Interviewer: How can a helical minibinder cover exposed nonpolar side chains on a set of strands while satisfying the polar groups among them? That is the problem posed by this M23 family metallopeptidase from Chryseobacterium.

The target: MQSNNGIFSHNDDYSRYAVDFNMKTGDTITSADDGFVVGVIKDYEYGGNDRKWRDYANYITIYHPESGLFTQYVHLKKDGSFVKVGDAVKRNQPIGLSGATGFASGEHLHFNVLIPEKGKTLKSVPFSFENNLSSQSLKKNMKVTKK

The 94-residue starting binder: QVLEELEELLEEVDDLIDDLEEVSEDDEDEKSAYQKALEYIEKGFRKVAKKNKEKVLKASARYLQKFVKKLDPKFRQEANEEFLIFIYEILSAQ

In silico complex, binder last:
């Protein structure tokens, strides 16, 4: 697995190091580490390969106190979150269901690791997966560390 | 007593949310109200003992999510990003 495999759709500071995983609508997504939920959008139903959908993606955002990182799990299906803002989660805990909402060319999970830059917006950071994970194993054994 | 002050700040955030619902016709007013809510929460955080910061963040996140759900979709991401920056700054402070 490549840590910077977002080269096709990932060319700005927010998404530069994001990774797209092949997943089908309804496939279970798990948390990358212990943390707590700080953002949930789950009510959008549609998406497509058109920039008009950019603001209509469902996603979960989790803060990880040990690393100081945020992870974001994007393109969830409608009502596809098992968690609410404020919930504590454990590494590998099921948190939601993948889909194709928002600006997406098809069914996949868009996964991003973010850190705020002081006085600026969130910035995508390079990361490594523990345990040499594939896209099929992301939902169960994922753990990430910042490079 | 610190917990009591926090509860008052969260009630002020809730009041800000209600005020926005009553008067806002402008996306910039909604964004400004969200930023004010963050400022109130930040003031409360400076008084909170380190052991309670996670609990306070969970409560604050729940109230701020109410704002996020009312914002025009194009501002939802920016509002969430401002909250994440706030979390990081508060939890990473010396």
């Amino acid at each position: 697995m490549q840590s910077n495999n977002g080269i096709f759709s990932h060319n700005d500071d927010y998404s530069r190091y994001a990774v797209d995983f092949n997943m089908k609508t309804g496939d279970t997504i798990t948390s990358a580490d212990d943390g707590f939920v700080v953002g949930v959008i789950k009510d959008y139903e549609y998406g497509g390969n058109d920039r008009k959908w950019r603001d209509y993606a469902n996603y979960i955002t989790i803060y990880h106190p040990e690393s100081g990182l945020f992870t974001q799990y994007v393109h969830l299906k409608k009502d596809g979150s098992f968690v609410k803002v404020g919930d504590a989660v454990k590494r590998n805990q099921p948190i939601g269901l993948s889909g194709a909402t928002g600006f997406a060319s098809g069914e996949h999970l868009h996964f991003n690791v973010l850190i705020p830059e002081k006085g600026k917006t969130l910035k995508s950071v390079p990361f490594s997966f523990e345990n040499n994970l594939s896209s099929q194993s992301l939902k169960k054994n994922m753990k990430v560390t910042k490079k | 007593q610190v917990l009591e002050e926090l509860e008052e700040l969260l009630e002020e955030v809730d009041d800000l949310i209600d005020d926005l619902e009553e008067v806002s016709e402008d996306d910039e007013d909604e964004k400004s109200a969200y930023q004010k809510a963050l400022e109130y929460i930040e003031k409360g955080f400076r008084k909170v003992a380190k052991k309670n910061k996670e609990k306070v963040l969970k409560a604050s996140a729940r109230y701020l999510q109410k704002f996020v759900k009312k914002l025009d979709p194009k501002f939802r991401q920016e509002a969430n990003e401002e909250f994440l920056i706030f979390i990081y700054e508060i939890l990473s402070a010396q």

Designer: Mainly with its third and fourth helices. All structures and outcomes here come from computation, not experiment. Each variant is built on the incumbent, the best design so far, and compared with it.

Interviewer: What does N to H at position 80 do?

Designer: N80, on helix 4, hydrogen-bonds to target Y59. The replacement is a predicted gain and is kept. Histidine rests against target Y59 and hydrogen-bonds to T61, so its ring may supply both packing and polarity.

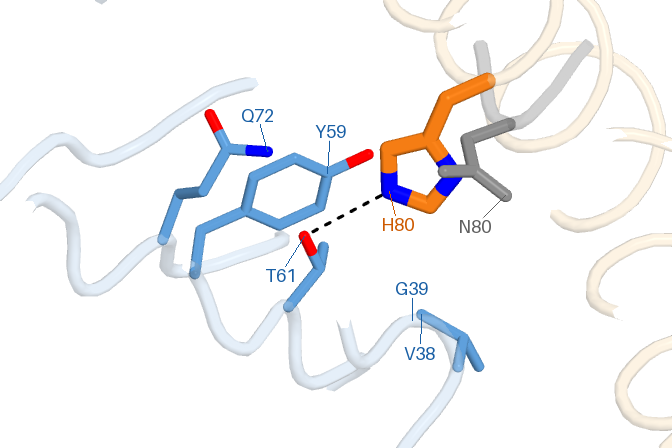
N to H at position 80 near target Y59 and T61, with the old side chain gray, the new orange and target residues blue. Throughout, dashed lines are the polar contacts of just the one model drawn; the text goes by what most predictions agree on, which may be fewer bonds.

Interviewer: L to M at position 57, with E to L at 89?

Designer: L57 grazes target F36; E89 has no stable partner. The pair is predicted to weaken binding. Methionine does lie against target F36, so the contacts leave this unexplained.

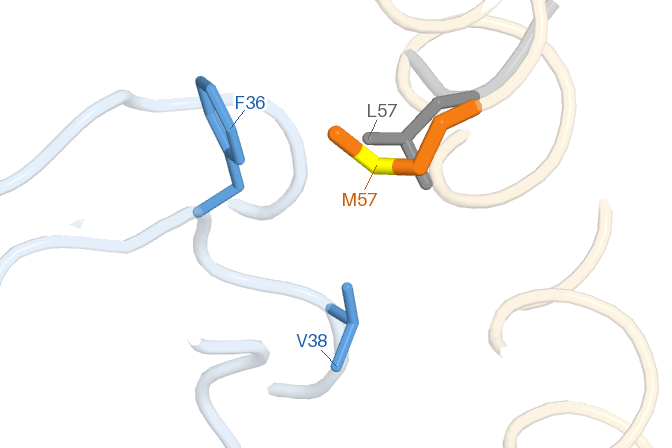
L to M at position 57, beside target F36 and V38.

Interviewer: L to Q at position 57, Q to E at 65 and E to L at 81?

Designer: L57 grazes target F36, Q65 hydrogen-bonds to the target's V40 backbone, and E81 meets target Y14 and L122. The predicted loss is large, with no reliable placement of the binder. Glutamate cannot donate a hydrogen bond as glutamine can, which is one possible cause.

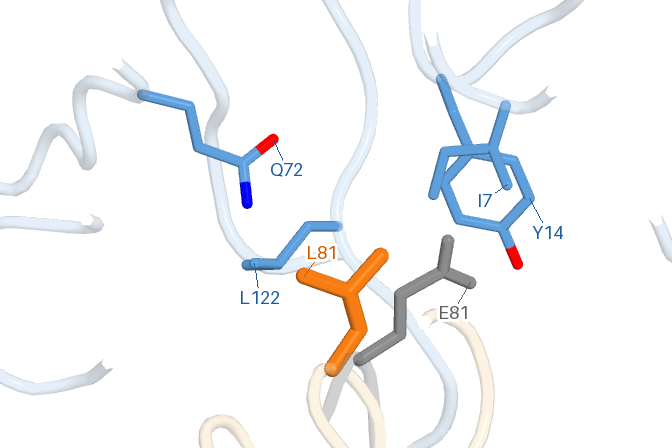
E to L at position 81, near target Y14 and L122.

Interviewer: Q to H at position 65 and R to K at 76?

Designer: Q65 bonds to the target's V40 backbone, and R76 to target Y44. Predicted binding is essentially unchanged, so the incumbent stays. Both new side chains preserve those hydrogen bonds, which may explain the tolerance.

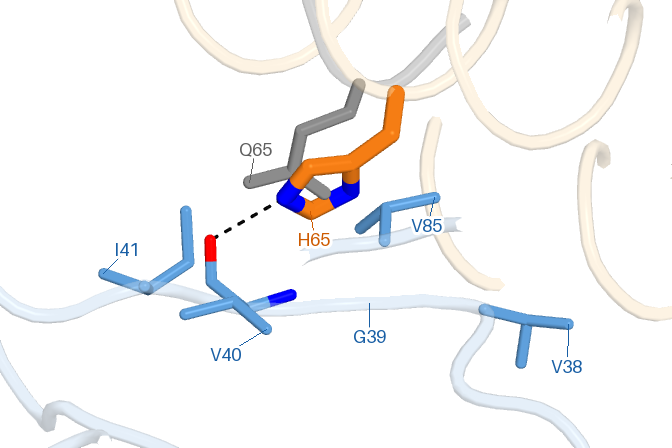
Q to H at position 65, near target V40, I41 and V85.

Interviewer: E to I at position 54, K to R at 58 and L to Y at 84?

Designer: E54 has no lasting contact, K58 brushes target F36 and G86, and L84 sits against target V38, T61, F70 and L122. The predicted effect is positive, and all three carry forward. I54 and R58 cover target F36, and R58 bonds to the target's G86 backbone. Y84 keeps leucine's neighbours and adds hydrogen bonds to target T61 and the V38 backbone. Packing combined with hydrogen bonding plausibly helps, though no replacement earns the credit alone.

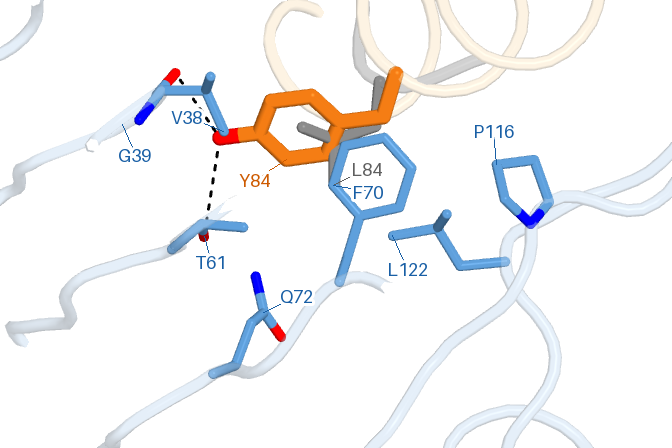
L to Y at position 84, among target V38, T61, F70 and L122.

Interviewer: R to Y at position 76, Y to K at 84 and I to V at 87?

Designer: R76 forms a salt bridge with target D43, Y84 occupies the patch around target T61, and I87 touches target F70. This variant is predicted to impair binding severely, and its placement is uncertain. Losing the bridge and pushing a charge among nonpolar residues could both hurt.

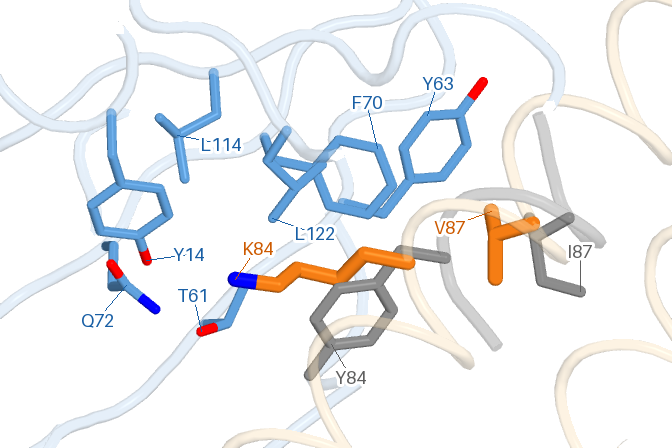
Y to K at position 84 and I to V at 87, near target T61, Y63 and F70.

Interviewer: I to W at position 54, R to L at 58 and Y to K at 84?

Designer: I54 and R58 cover target F36, while Y84 bonds to target T61. Again there is a large predicted loss and no trustworthy bound arrangement. The shared lysine is a suspect, but both variants carry other replacements.

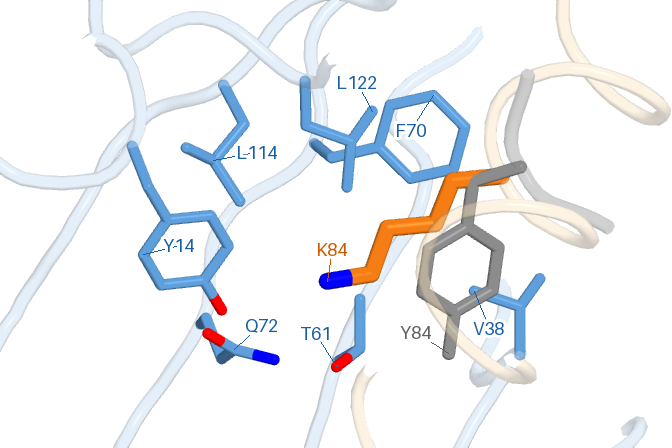
Y to K at position 84, near target V38, T61 and F70.

Interviewer: S to K at position 32 and L to M at 91?

Designer: S32, on helix 2, makes no regular contact; L91 leans on target Y63. Together they are predicted to improve binding, giving a new incumbent. M91 keeps that contact and binder I87 joins it, while K32 stays unengaged. Flexible methionine may fit the ring better, although lysine could contribute indirectly.

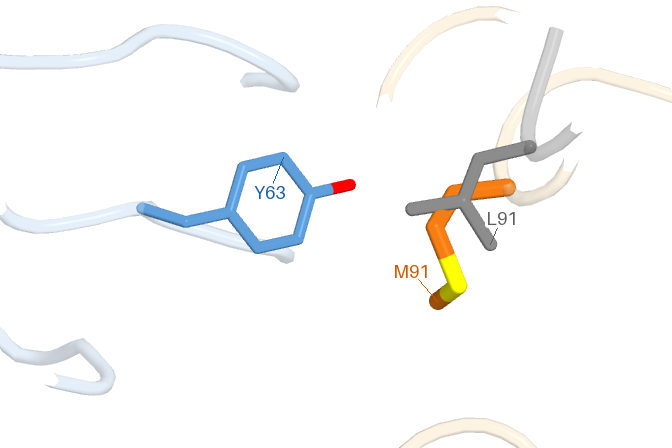
L to M at position 91, beside target Y63.

Interviewer: K to T at position 69?

Designer: K69 has no consistent target partner. The predicted effect is neutral, probably because threonine has none either. Lysine stays.

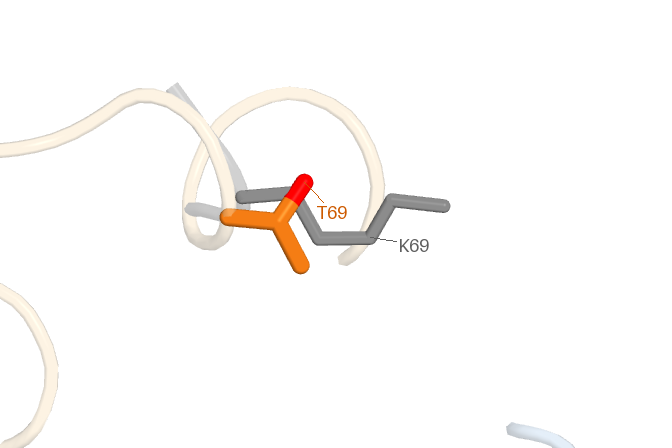
K to T at position 69, with no target residue close enough to draw.

Interviewer: K to L at position 53, K to E at 74 and Q to G at 77?

Designer: K53 is unengaged, K74 skims target D55, and Q77 skims target I7, F8 and Y59. The set is predicted to strengthen binding and is adopted. L53 stays unengaged, E74 still skims target D55, and G77 lightly meets target S3, N4, N5 and Y59. Glycine might make room for the target's N-terminal loop, but such faint contacts explain little.

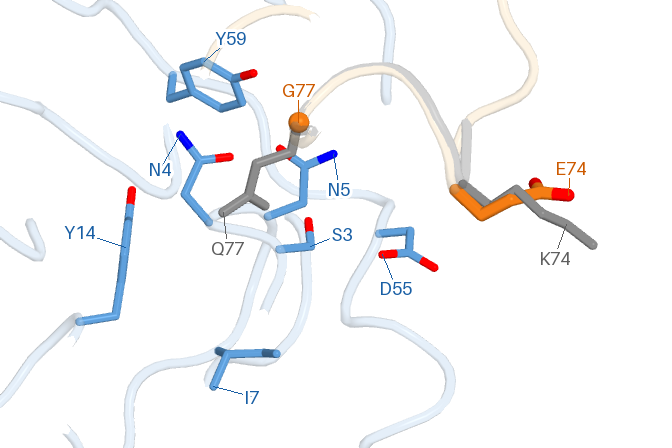
Q to G at position 77 and K to E at 74, near target S3, N4, N5 and D55.

Interviewer: Y to V at position 34 and Y to H at 88?

Designer: Y34 lacks a stable target contact; Y88 lies on target I115 and P116. The predicted effect is negative. Histidine keeps both neighbours and valine gains none, so the cause is unclear.

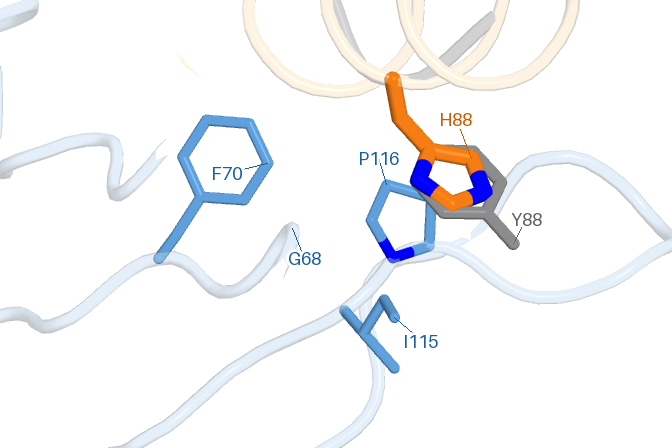
Y to H at position 88, beside target I115 and P116.

Interviewer: And Y to V at position 34 alone?

Designer: Replacing just that unengaged tyrosine also gives a predicted loss, so the previous result need not come from histidine. Valine finds no target partner; being smaller and less suited to helices, it may support the binder's fold less well.

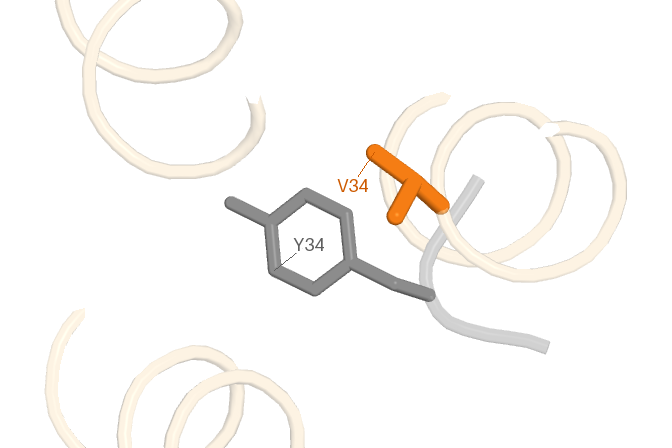
Y to V at position 34, with no target residue nearby.

Interviewer: R to S at position 58, Q to M at 65 and E to D at 89?

Designer: R58 covers target F36 and bonds to the G86 backbone, Q65 bonds to the target's V40 backbone, and E89 is free. A large predicted loss follows. Serine retains its backbone bond but leaves target F36, methionine loses the bond to target V40, and aspartate stays free. Both lost contacts may help hold helix 3 down.

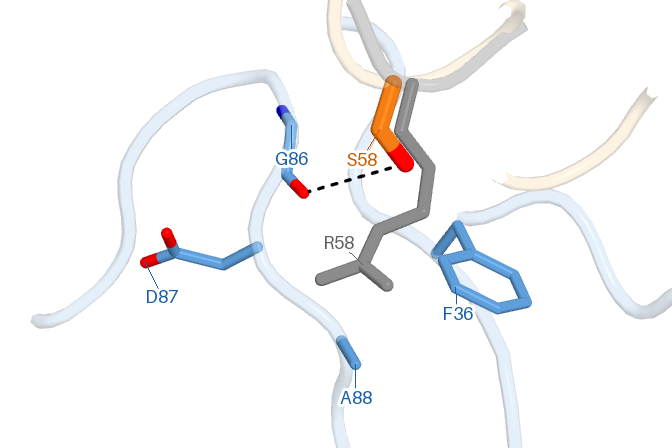
R to S at position 58, near target F36 and G86.

Interviewer: E to S at position 81 and Y to H at 88?

Designer: E81 touches target M1 and L122 and bonds to the N4 backbone; Y88 meets target I115 and P116. This is predicted to impair binding. Histidine retains its neighbours, but serine keeps only target L122, perhaps being too short to reach the loop.

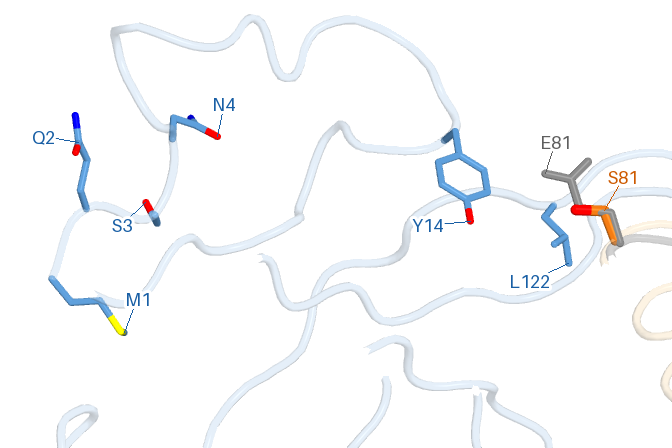
E to S at position 81, near target M1, N4 and L122.

Interviewer: V to A at position 48 and Y to H at 88?

Designer: V48, in a binder loop, has no target partner; Y88 has target I115 and P116. The result is a predicted loss. Those contacts persist and alanine adds none, leaving no evident explanation.

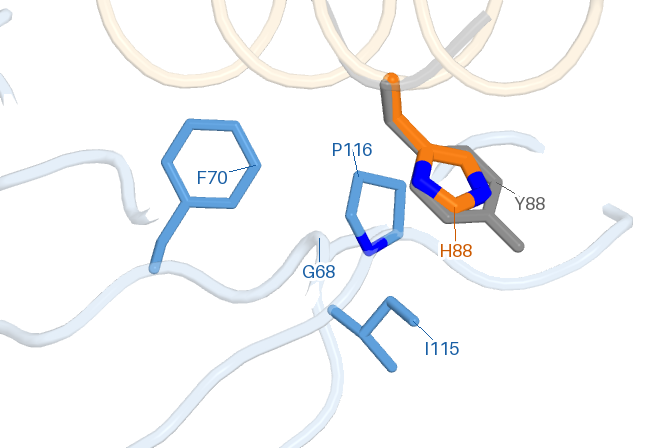
Y to H at position 88, near target F70, I115 and P116.

Interviewer: R to F at position 58, Y to I at 84 and Y to W at 88?

Designer: R58 bonds to target G86, Y84 bonds to target T61, and Y88 covers target I115 and P116. The variant is predicted to weaken binding greatly. The binder shifts, both hydrogen bonds disappear, and W88 trades target I115 for F70. All three still pack, suggesting that nonpolar contact cannot substitute for shape and polar pairing.

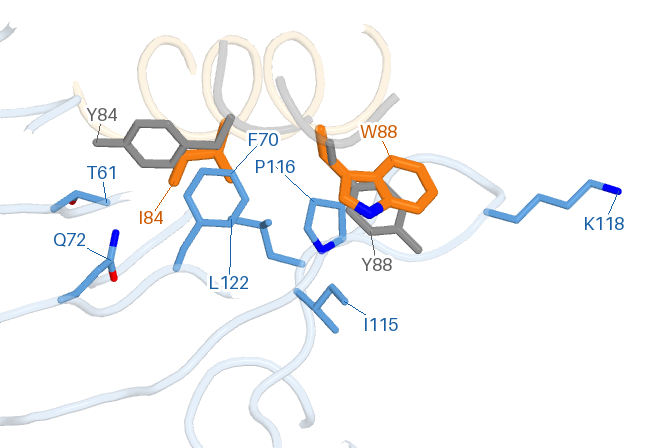
Y to I at position 84 and Y to W at 88, near target T61, F70 and P116.

Interviewer: L to V at position 20, Y to H at 88 and A to N at 93?

Designer: Only Y88 engages the target, at I115 and P116. Predicted binding holds about level, and the incumbent remains. Histidine again keeps both contacts, so it seems tolerable here, unless its unengaged companions offset a cost.

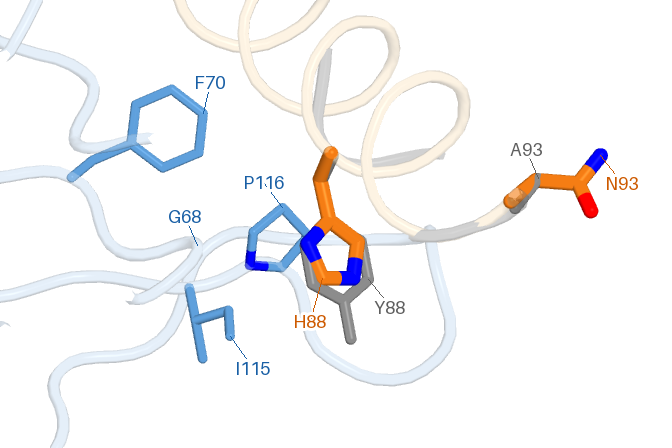
Y to H at position 88 and A to N at 93, with target I115 and P116.

Interviewer: V to A at position 23?

Designer: V23, on helix 1, has no persistent target contact. There is no appreciable predicted change, presumably because alanine has none either. Valine stays.

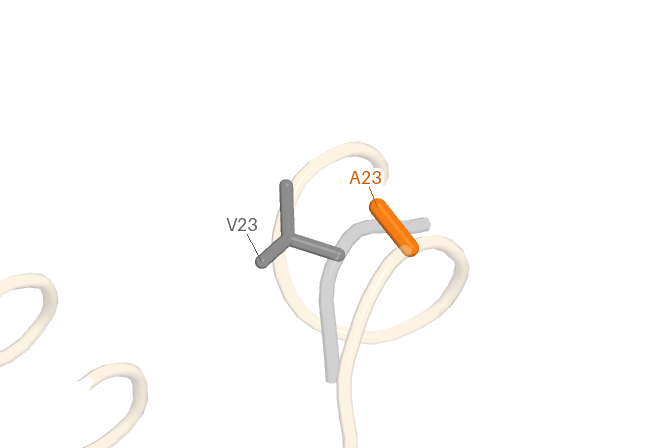
V to A at position 23, with no target residue in range.

Interviewer: Which design is best overall?

Designer: The incumbent, with K32, L53, I54, R58, E74, G77, H80, Y84 and M91. It shows a large predicted gain over the start and a confidently modelled interface.

Its sequence: QVLEELEELLEEVDDLIDDLEEVSEDDEDEKKAYQKALEYIEKGFRKVAKKNLIKVLRASARYLQKFVKKLDPEFRGEAHEEFYIFIYEIMSAQ

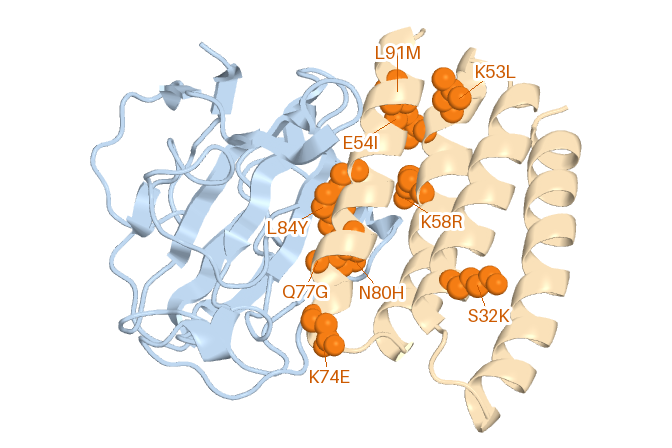
The final complex, with the target pale blue, the binder pale orange and replaced side chains as orange spheres.

Interviewer: What does this target want from a binder?

Designer: On helix 4, the predictions favor rings that both pack and hydrogen-bond: H80 against target Y59, and Y84 against target V38, T61, F70 and L122. Around them, they favor nonpolar or aromatic side chains at binder positions 85, 87, 88 and 91, a positive charge at 76 near target D43 and Y44, and a long polar residue at 81. On helix 3, they favor covering target F36 from positions 54 and 58, with hydrogen bonds to the target backbone from 58 and 65.

They disfavor variants that put lysine at 84 or strip away those hydrogen bonds, though that evidence comes from combined replacements. They also favor keeping Y34 over valine, a reminder that a binder residue can matter without touching the target.